Interviewer: What is the target, and where is its site?

Designer: It is OPG121, an mRNA-decapping protein from poxviruses. The site takes in a strand and the neighbouring helices and loops. All structures here, and all judgements of stronger or weaker binding, are computed rather than measured.

Interviewer: The target sequence is: MGITMDEEVIFETPRELISIKRIKDIPRSKDTHVFAACITSDGYPLIGARRTSFAFQAILSQQNSDSIFRVSTKLLRFMYYNELREIFRRLRKGSINNIDPHFEELILLGGKLDKKESIKDCLRRELKEESDERITVKEFGNVILKLTTRDKLFNKVYIGYCMACFINQSLEDLSHTSIYNVEIRKIKSLNDCINDDKYEYLSYIYNMLVNSK

The starting minibinder, 70 residues long, is: MRIVFADEVVIGGRTYYLFVTEDGQIFLQLKADPNALSMEEAEELAYEMLEEDDDYDPDDPDNLLRFRRR

Predicted complex (target, then binder):
Amino acid sequence: MGITMDEEVIFETPRELISIKRIKDIPRSKDTHVFAACITSDGYPLIGARRTSFAFQAILSQQNSDSIFRVSTKLLRFMYYNELREIFRRLRKGSINNIDPHFEELILLGGKLDKKESIKDCLRRELKEESDERITVKEFGNVILKLTTRDKLFNKVYIGYCMACFINQSLEDLSHTSIYNVEIRKIKSLNDCINDDKYEYLSYIYNMLVNSK
Amino acid sequence: MRIVFADEVVIGGRTYYLFVTEDGQIFLQLKADPNALSMEEAEELAYEMLEEDDDYDPDDPDNLLRFRRR
């Protein structure tokens, strides 16, 4: 049996090709991104659901009042139903295929490391900001994962580093709270996301961060 | 290629002209005050894009969003 701590494990979803590898230290650069695998006081792994899809944000950021533009139907699959609702009301049934009515833009909480910030301070800050001041970290795990993601929709490669964050809050403290002032609309248990395309690799990430020594 | 559906739609709090072709291509034009194009003017721009881009491949990442200035 070959369980290796240094072995690269690769997952593929309709949108992503992700490589996950245990590393010793987080390299510090101008573009270092760090992510928190949060585990509640009662043992639940957390995941964030963004308020807007990245695809919808791309449409809004490319808008020009003087221009007409064409939207790839591939983007529509990766948007929330409420982002598409008015288009659907105008179109007849079956006019647009590949709609996922249960789509959520799931992300690990985290972000870009500031220049003078320690890794742990960055994770505390990002968790606080993205949870509307509700998450406080009790302790950090010692395992570090390097996540290399090729986003097939945007044809871009993202590199991030992930650590376990054991937080003081229970799942109940977080799960029914609306978040209005940040980019995250909801923080929920990963266990509620079993049918999401990302579940397999997110489960693997949490398992590696919590169960590896 | 022919536009088979034209309407106004609200997306992200803004009103757009929406055009859909018979093969499912989607065009959006912001209906902006005071410089809003008419529906007919916006439709002409959509037809110009269709004519200009004979080899449109919706799977090409460079075609994620394509726009044309009026």
């Amino acid at each position: 049996m070959g369980i290796t701590m240094d072995e690269e494990v690769i997952f593929e979803t309709p949108r992503e090709l992700i490589s996950i590898k245990r590393i010793k230290d987080i390299p510090r650069s101008k573009d270092t991104h760090v992510f928190a695998a949060c585990i509640t006081s009662d043992g639940y792994p957390l995941i964030g659901a963004r308020r807007t899809s990245f695809a919808f944000q791309a449409i809004l950021s490319q808008q020009n009042s003087d221009s007409i533009f064409r939207v790839s139907t591939k983007l529509l699959r990766f948007m929330y139903y409420n982002e598409l609702r008015e288009i659907f009301r105008r179109l007849r049934k079956g006019s647009i295929n590949n709609i996922d009515p249960h789509f959520e833009e799931l992300i690990l909480l985290g972000g870009k490391l500031d220049k003078k910030e320690s890794i742990k301070d960055c994770l505390r800050r990002e968790l606080k900001e993205e949870s509307d001041e509700r998450i406080t970290v009790k302790e950090f795990g010692n395992v570090i994962l390097k996540l290399t993601t090729r986003d097939k929709l945007f044809n871009k490669v993202y590199i991030g580093y992930c650590m376990a964050c054991f937080i003081n809050q229970s799942l109940e403290d977080l799960s029914h709270t609306s978040i209005y002032n940040v980019e995250i609309r909801k923080i929920k248990s990963l266990n509620d996301c079993i049918n999401d395309d990302k579940y397999e690799y997110l489960s693997y990430i949490y398992n590696m961060l919590v169960n590896s020594k | 290629m022919r536009i088979v559906f034209a309407d106004e739609v609200v997306i992200g709090g803004r009103t757009y002209y929406l055009f859909v072709t018979e093969d499912g291509q989607i065009f959006l034009q912001l209906k902006a005050d005071p410089n809003a194009l008419s529906m007919e003017e916006a439709e002409e721009l959509a037809y110009e894009m269709l004519e200009e881009d004979d080899d449109y491949d919706p799977d090409d990442p460079d075609n994620l969003l394509r726009f044309r200035r009026r």

Give me a call on I to E at position 26 with Q to N at position 29: keep, cut, or indifferent?

Designer: Cut; predicted binding worsens. Both mutations sit in the binder's third strand. Neither this variant nor the start can be placed reliably on the target, so contacts offer no explanation. The start remains the reference, the best design so far, on which each round builds.

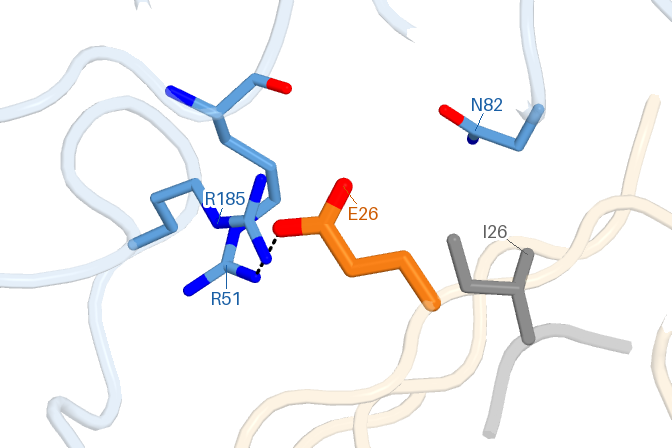
I to E at position 26 near target R51, N82 and R185, with the old binder overlaid on the new pose, the old side chain gray, the new orange and target residues blue. Throughout, dashed lines are the polar contacts of just the one model drawn; some don't hold up in repeat predictions, and the text doesn't count them.

Interviewer: With P to Y at position 58 and R to H at position 70, would the binder lose grip?

Designer: Yes, its grip is expected to loosen. These loop mutations replace a rigid proline and a positive arginine, but both designs dock too uncertainly to show why that matters.

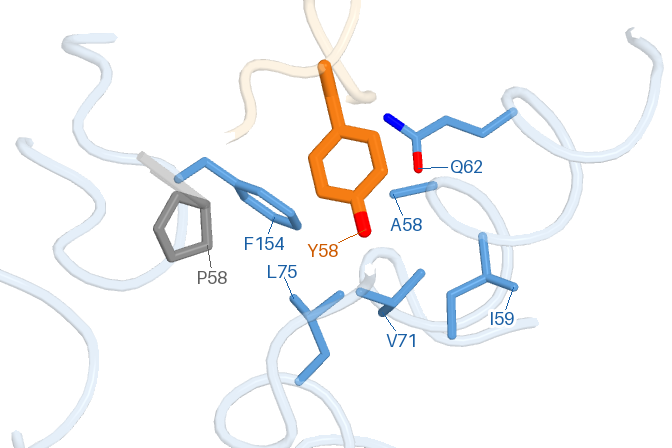
P to Y at position 58 near target I59, L75 and F154, with the old binder overlaid on the new pose.

Interviewer: What verdict would you give D to N at position 59?

Designer: Unfavourable; computed binding goes down. A binder loop loses a negative charge, again with no dependable pose to interpret. The start is still the reference.

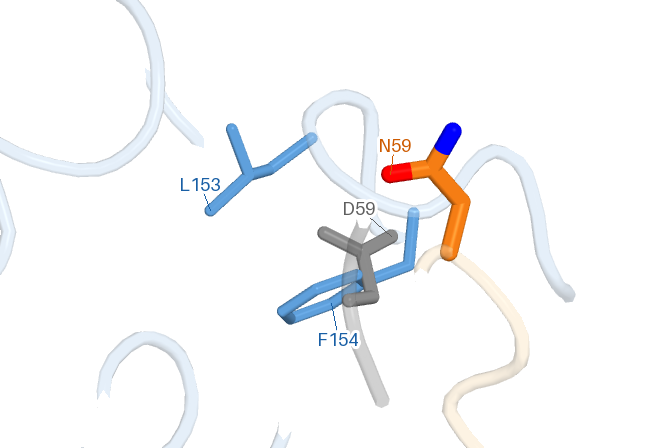
D to N at position 59 near target L153 and F154, with the old binder overlaid on the new pose.

Interviewer: Your call on Q to A at position 29 with L to V at position 64?

Designer: Keep; predicted binding improves greatly, and this becomes the reference. A credible pose emerges, with binder A29, in the third strand, resting against target I68. The binder's loop residue V64 forms a backbone hydrogen bond with target S72 and nestles against L75, L153 and F154. Smaller nonpolar side chains may let these hydrophobic surfaces meet, though neither mutation can be credited alone.

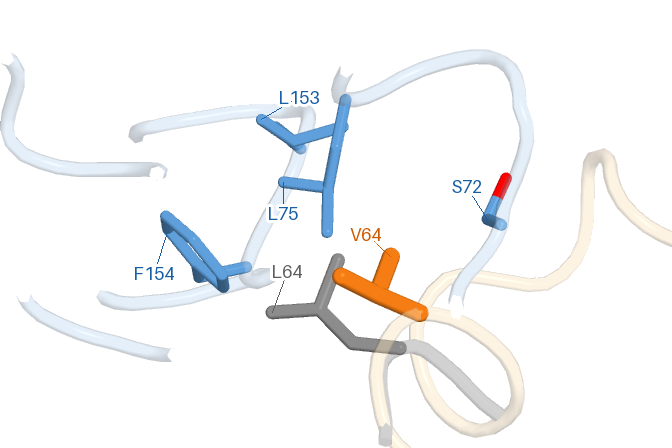
L to V at position 64, with target S72, L75, L153 and F154.

Interviewer: Would I to L at position 11 with F to V at position 67 loosen the grip?

Designer: No, the modelled grip tightens greatly, and both carry forward. In the first strand, binder L11 touches target F56 and I87, as isoleucine did. In the fourth, binder F67 lay against target Q62 and F69, whereas valine only grazes that area. Binder L65 now reaches target Q62 and binder V4 reaches target R92, while binder V20 and V64 lose target L91 and F154, respectively. Removing the ring or reshaping position 11 may let the interface settle better.

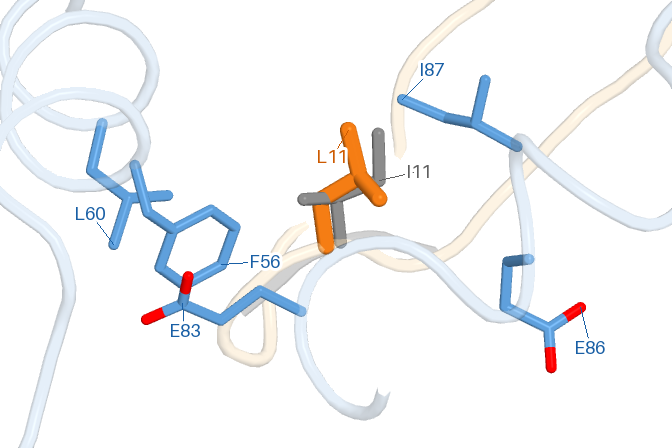
I to L at position 11, with target F56, L60 and I87.

Interviewer: What is the verdict on V to K at position 9 with L to R at position 11?

Designer: Unfavourable; predicted binding falls sharply. In the reference, these first-strand residues meet target helices, V9 at E86 and R90, and L11 at F56 and I87. The variant has no trustworthy placement. Burying a charge against that hydrophobic pair is probably costly, and lysine may also be repelled by target R90.

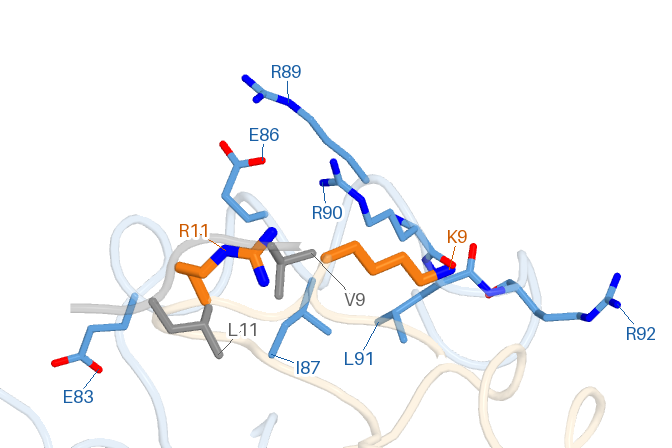
L to R at position 11 and V to K at position 9, overlaid on the earlier pose near target E86, I87 and R90.

Interviewer: Keep or cut A to L at position 32 with L to A at position 37?

Designer: Cut; computed binding is much worse. Both are loop positions. Binder L32 makes fuller contact with target S65 than alanine did. However, binder L37 had a backbone hydrogen bond with target S65 and leaned on D66 and S67, while A37 holds nothing consistently. That loss plausibly outweighs the gains, which also include binder D53 against target R70 and binder R70 against target D66.

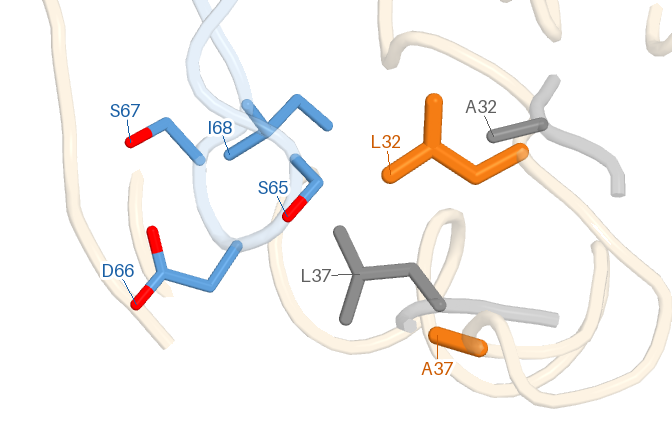
L to A at position 37 and A to L at position 32, with target S65, D66 and S67.

Interviewer: If L to F at position 50 were made, would the binder lose grip?

Designer: Yes, its predicted grip loosens greatly. L50, in the binder's helix, only brushes target R70, yet phenylalanine leaves the docking uncertain. So slight a contact hardly explains it; the larger ring might disturb the binder's own packing.

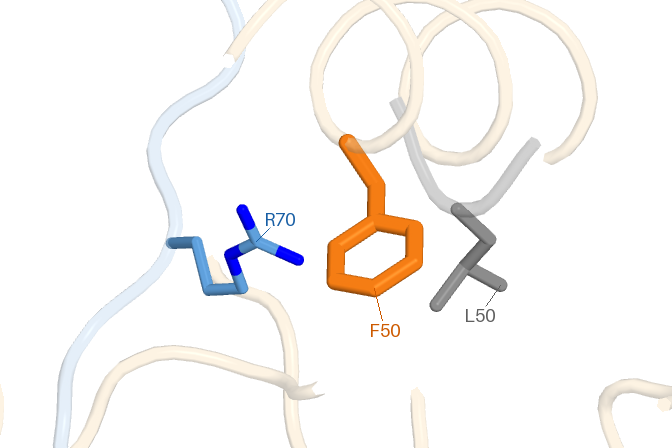
L to F at position 50, overlaid on the earlier pose beside target R70.

Interviewer: How would you judge G to N at position 24?

Designer: Favourable; modelled binding goes up, giving a new reference. Glycine, in the third strand, scarcely reached target T73 and S95. Asparagine lies against target L91 and R92 and hydrogen-bonds to S95 and the backbone of R92. Its amide seems well suited to this loop's polar groups. Binder V20 also regains target L91, and binder I26 gains target T73 and I87, although binder V4 and V64 let go of target R92 and L75, respectively.

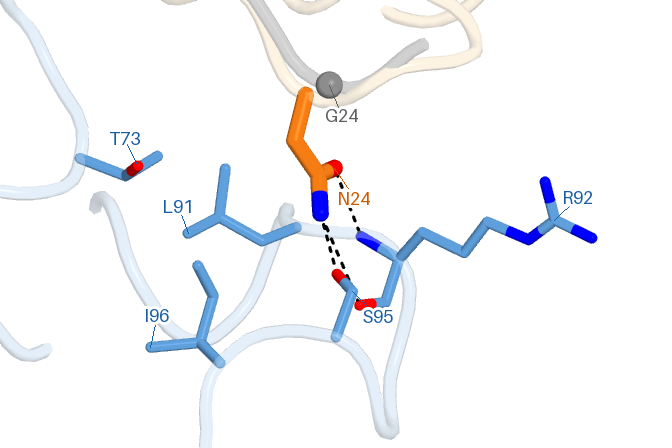
G to N at position 24, with target T73, L91, R92 and S95.

Interviewer: Give me a call on L to T at position 11 with D to F at position 59.

Designer: Cut; predicted binding worsens greatly. Binder L11 covered target F56 and I87, and the binder's loop residue D59 had a backbone hydrogen bond to target K74. Now no reliable pose remains. Threonine may be too short and polar for the hydrophobic patch, but the loop mutation could also be responsible.

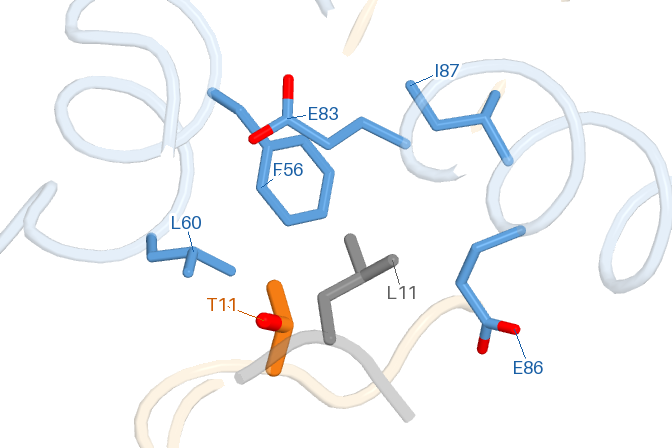
L to T at position 11, with target F56, L60 and I87.

Interviewer: Would F to L at position 19 with N to Y at position 24 cost any grip?

Designer: Yes, the computed grip loosens. In the second strand, binder F19 pressed against target I68, which leucine only skims. Binder Y24 touches target R92 and S95 but lacks asparagine's hydrogen bonds and its contact with L91. Binder I26 also loses target T73 and I87, while binder V64 recovers target L75. Both thinner packing and missing hydrogen bonds could contribute.

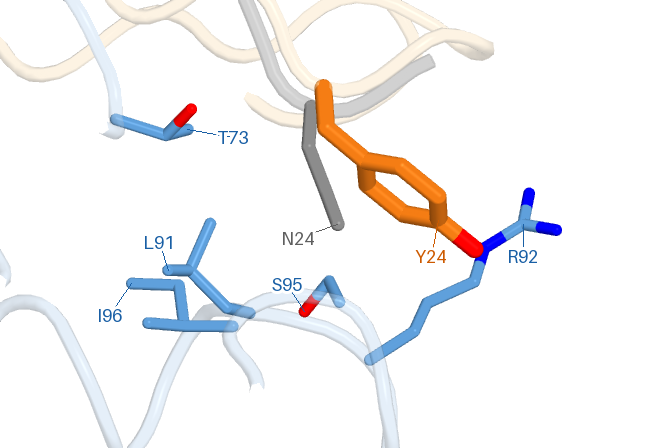
N to Y at position 24, with target L91, R92 and S95.

Interviewer: Your verdict on V to D at position 20?

Designer: Unfavourable; predicted binding drops steeply. This second-strand position still touches target L91, but now sets a charge against a hydrophobic side chain. Binder N24 loses its hold on target L91 and R92, including the hydrogen bond to the backbone. New contacts from binder L18, D59 and V64 apparently cannot make up for it.

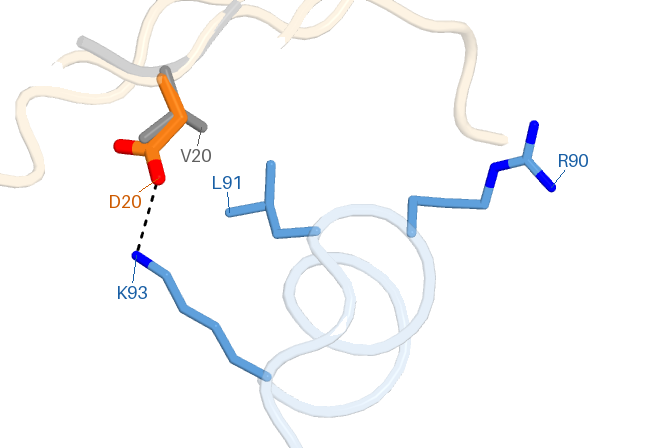
V to D at position 20, with target R90, L91 and K93.

Interviewer: Keep, cut, or indifferent on L to F at position 11 with F to Y at position 19?

Designer: Cut; binding is expected to be far weaker. The reference sets binder L11 against target F56 and I87, and binder F19 against target I68, while the variant finds no convincing position. The ring at 11 may be too bulky, or the hydroxyl at 19 awkward to bury; this round cannot separate them.

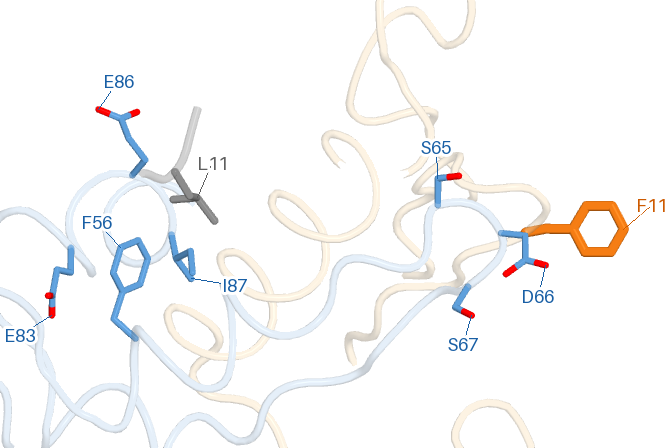
L to F at position 11, overlaid on the earlier pose near target F56, E86 and I87.

Interviewer: Would the grip slacken with F to S at position 5 and R to Y at position 66?

Designer: Yes, the modelled grip loosens greatly. Binder F5, in the first strand, lay against target R90; serine makes no lasting contact. In the fourth strand, binder Y66 retains the backbone hydrogen bond with target R70 and removes a close pairing of positive charges. Any relief seems outweighed, perhaps by losing the F5 ring. Contacts also shift elsewhere, with binder V20 losing target L91 and binder I26 trading target T73 and I87 for L76.

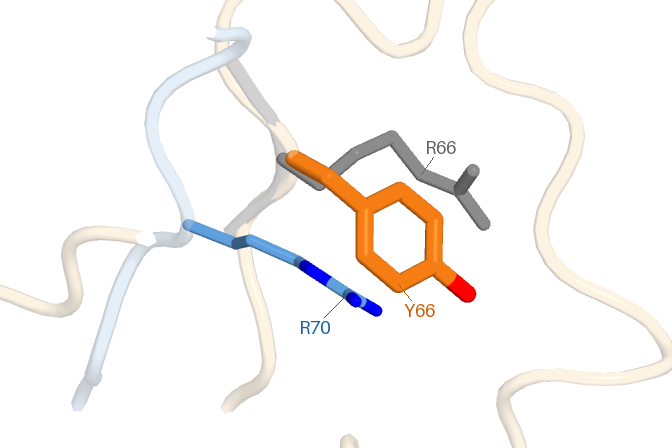
R to Y at position 66, with target R70.

Interviewer: What verdict goes to F to K at position 27 with L to Y at position 30?

Designer: Unfavourable; predicted binding goes far down. In the third strand, binder F27 covered target I68 and R70, and binder L30 met target Q63. The variant's placement is unresolved. Lysine would replace an aromatic surface with a positive charge beside target R70, a likely penalty, though the larger tyrosine may matter too.

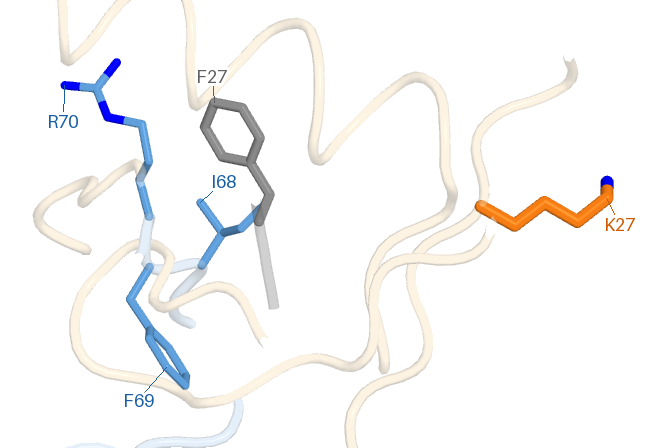
F to K at position 27, overlaid on the earlier pose near target I68, F69 and R70.

Interviewer: Which design comes out best overall?

Designer: The reference from round nine, predicted to bind far better than the start. It carries I to L at position 11, G to N at position 24, Q to A at position 29, L to V at position 64 and F to V at position 67.

Its sequence is: MRIVFADEVVLGGRTYYLFVTEDNQIFLALKADPNALSMEEAEELAYEMLEEDDDYDPDDPDNVLRVRRR

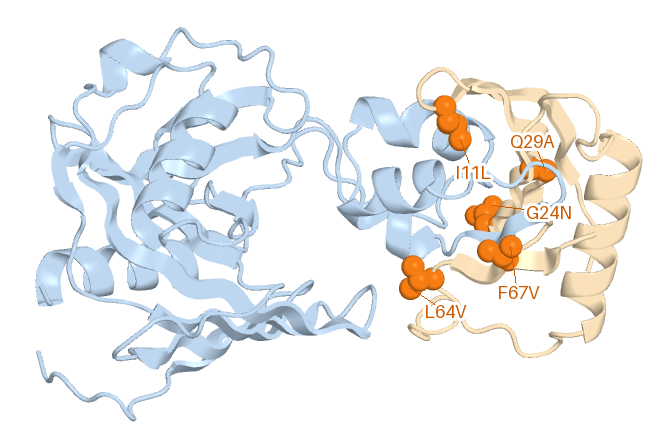
The whole final complex, with the target pale blue, the binder pale orange and side chains that differ from the start as orange spheres.

Interviewer: So what does this target want from a binder?

Designer: The predictions favor backbone pairing along the target's strand. In the confidently modelled final interface, binder I26 and L28 hydrogen-bond with target V71 and F69, while binder V64, R66, R68 and R70 pair with target S72, R70, I68 and D66. Salt bridges join binder D53 to target R70 and binder R69 to target D66.

Around that, they favor nonpolar binder side chains of fitting size: leucine at 11 against target F56 and I87, valine at 20 against L91, and phenylalanines at 19 and 27 against I68 and at 5 against R90. Leucine suits 37 and 50, and compact residues suit 29, 64 and 67. Position 24 benefits from an amide that hydrogen-bonds to the target loop at R92 and S95.

The clearest things to avoid are aspartate at 20 and phenylalanine at 50, each tested alone. Paired mutations warn, less certainly, against charged, polar or aromatic residues at 11, positive charge at 9 or 27, and trimming the side chains at 5 or 37.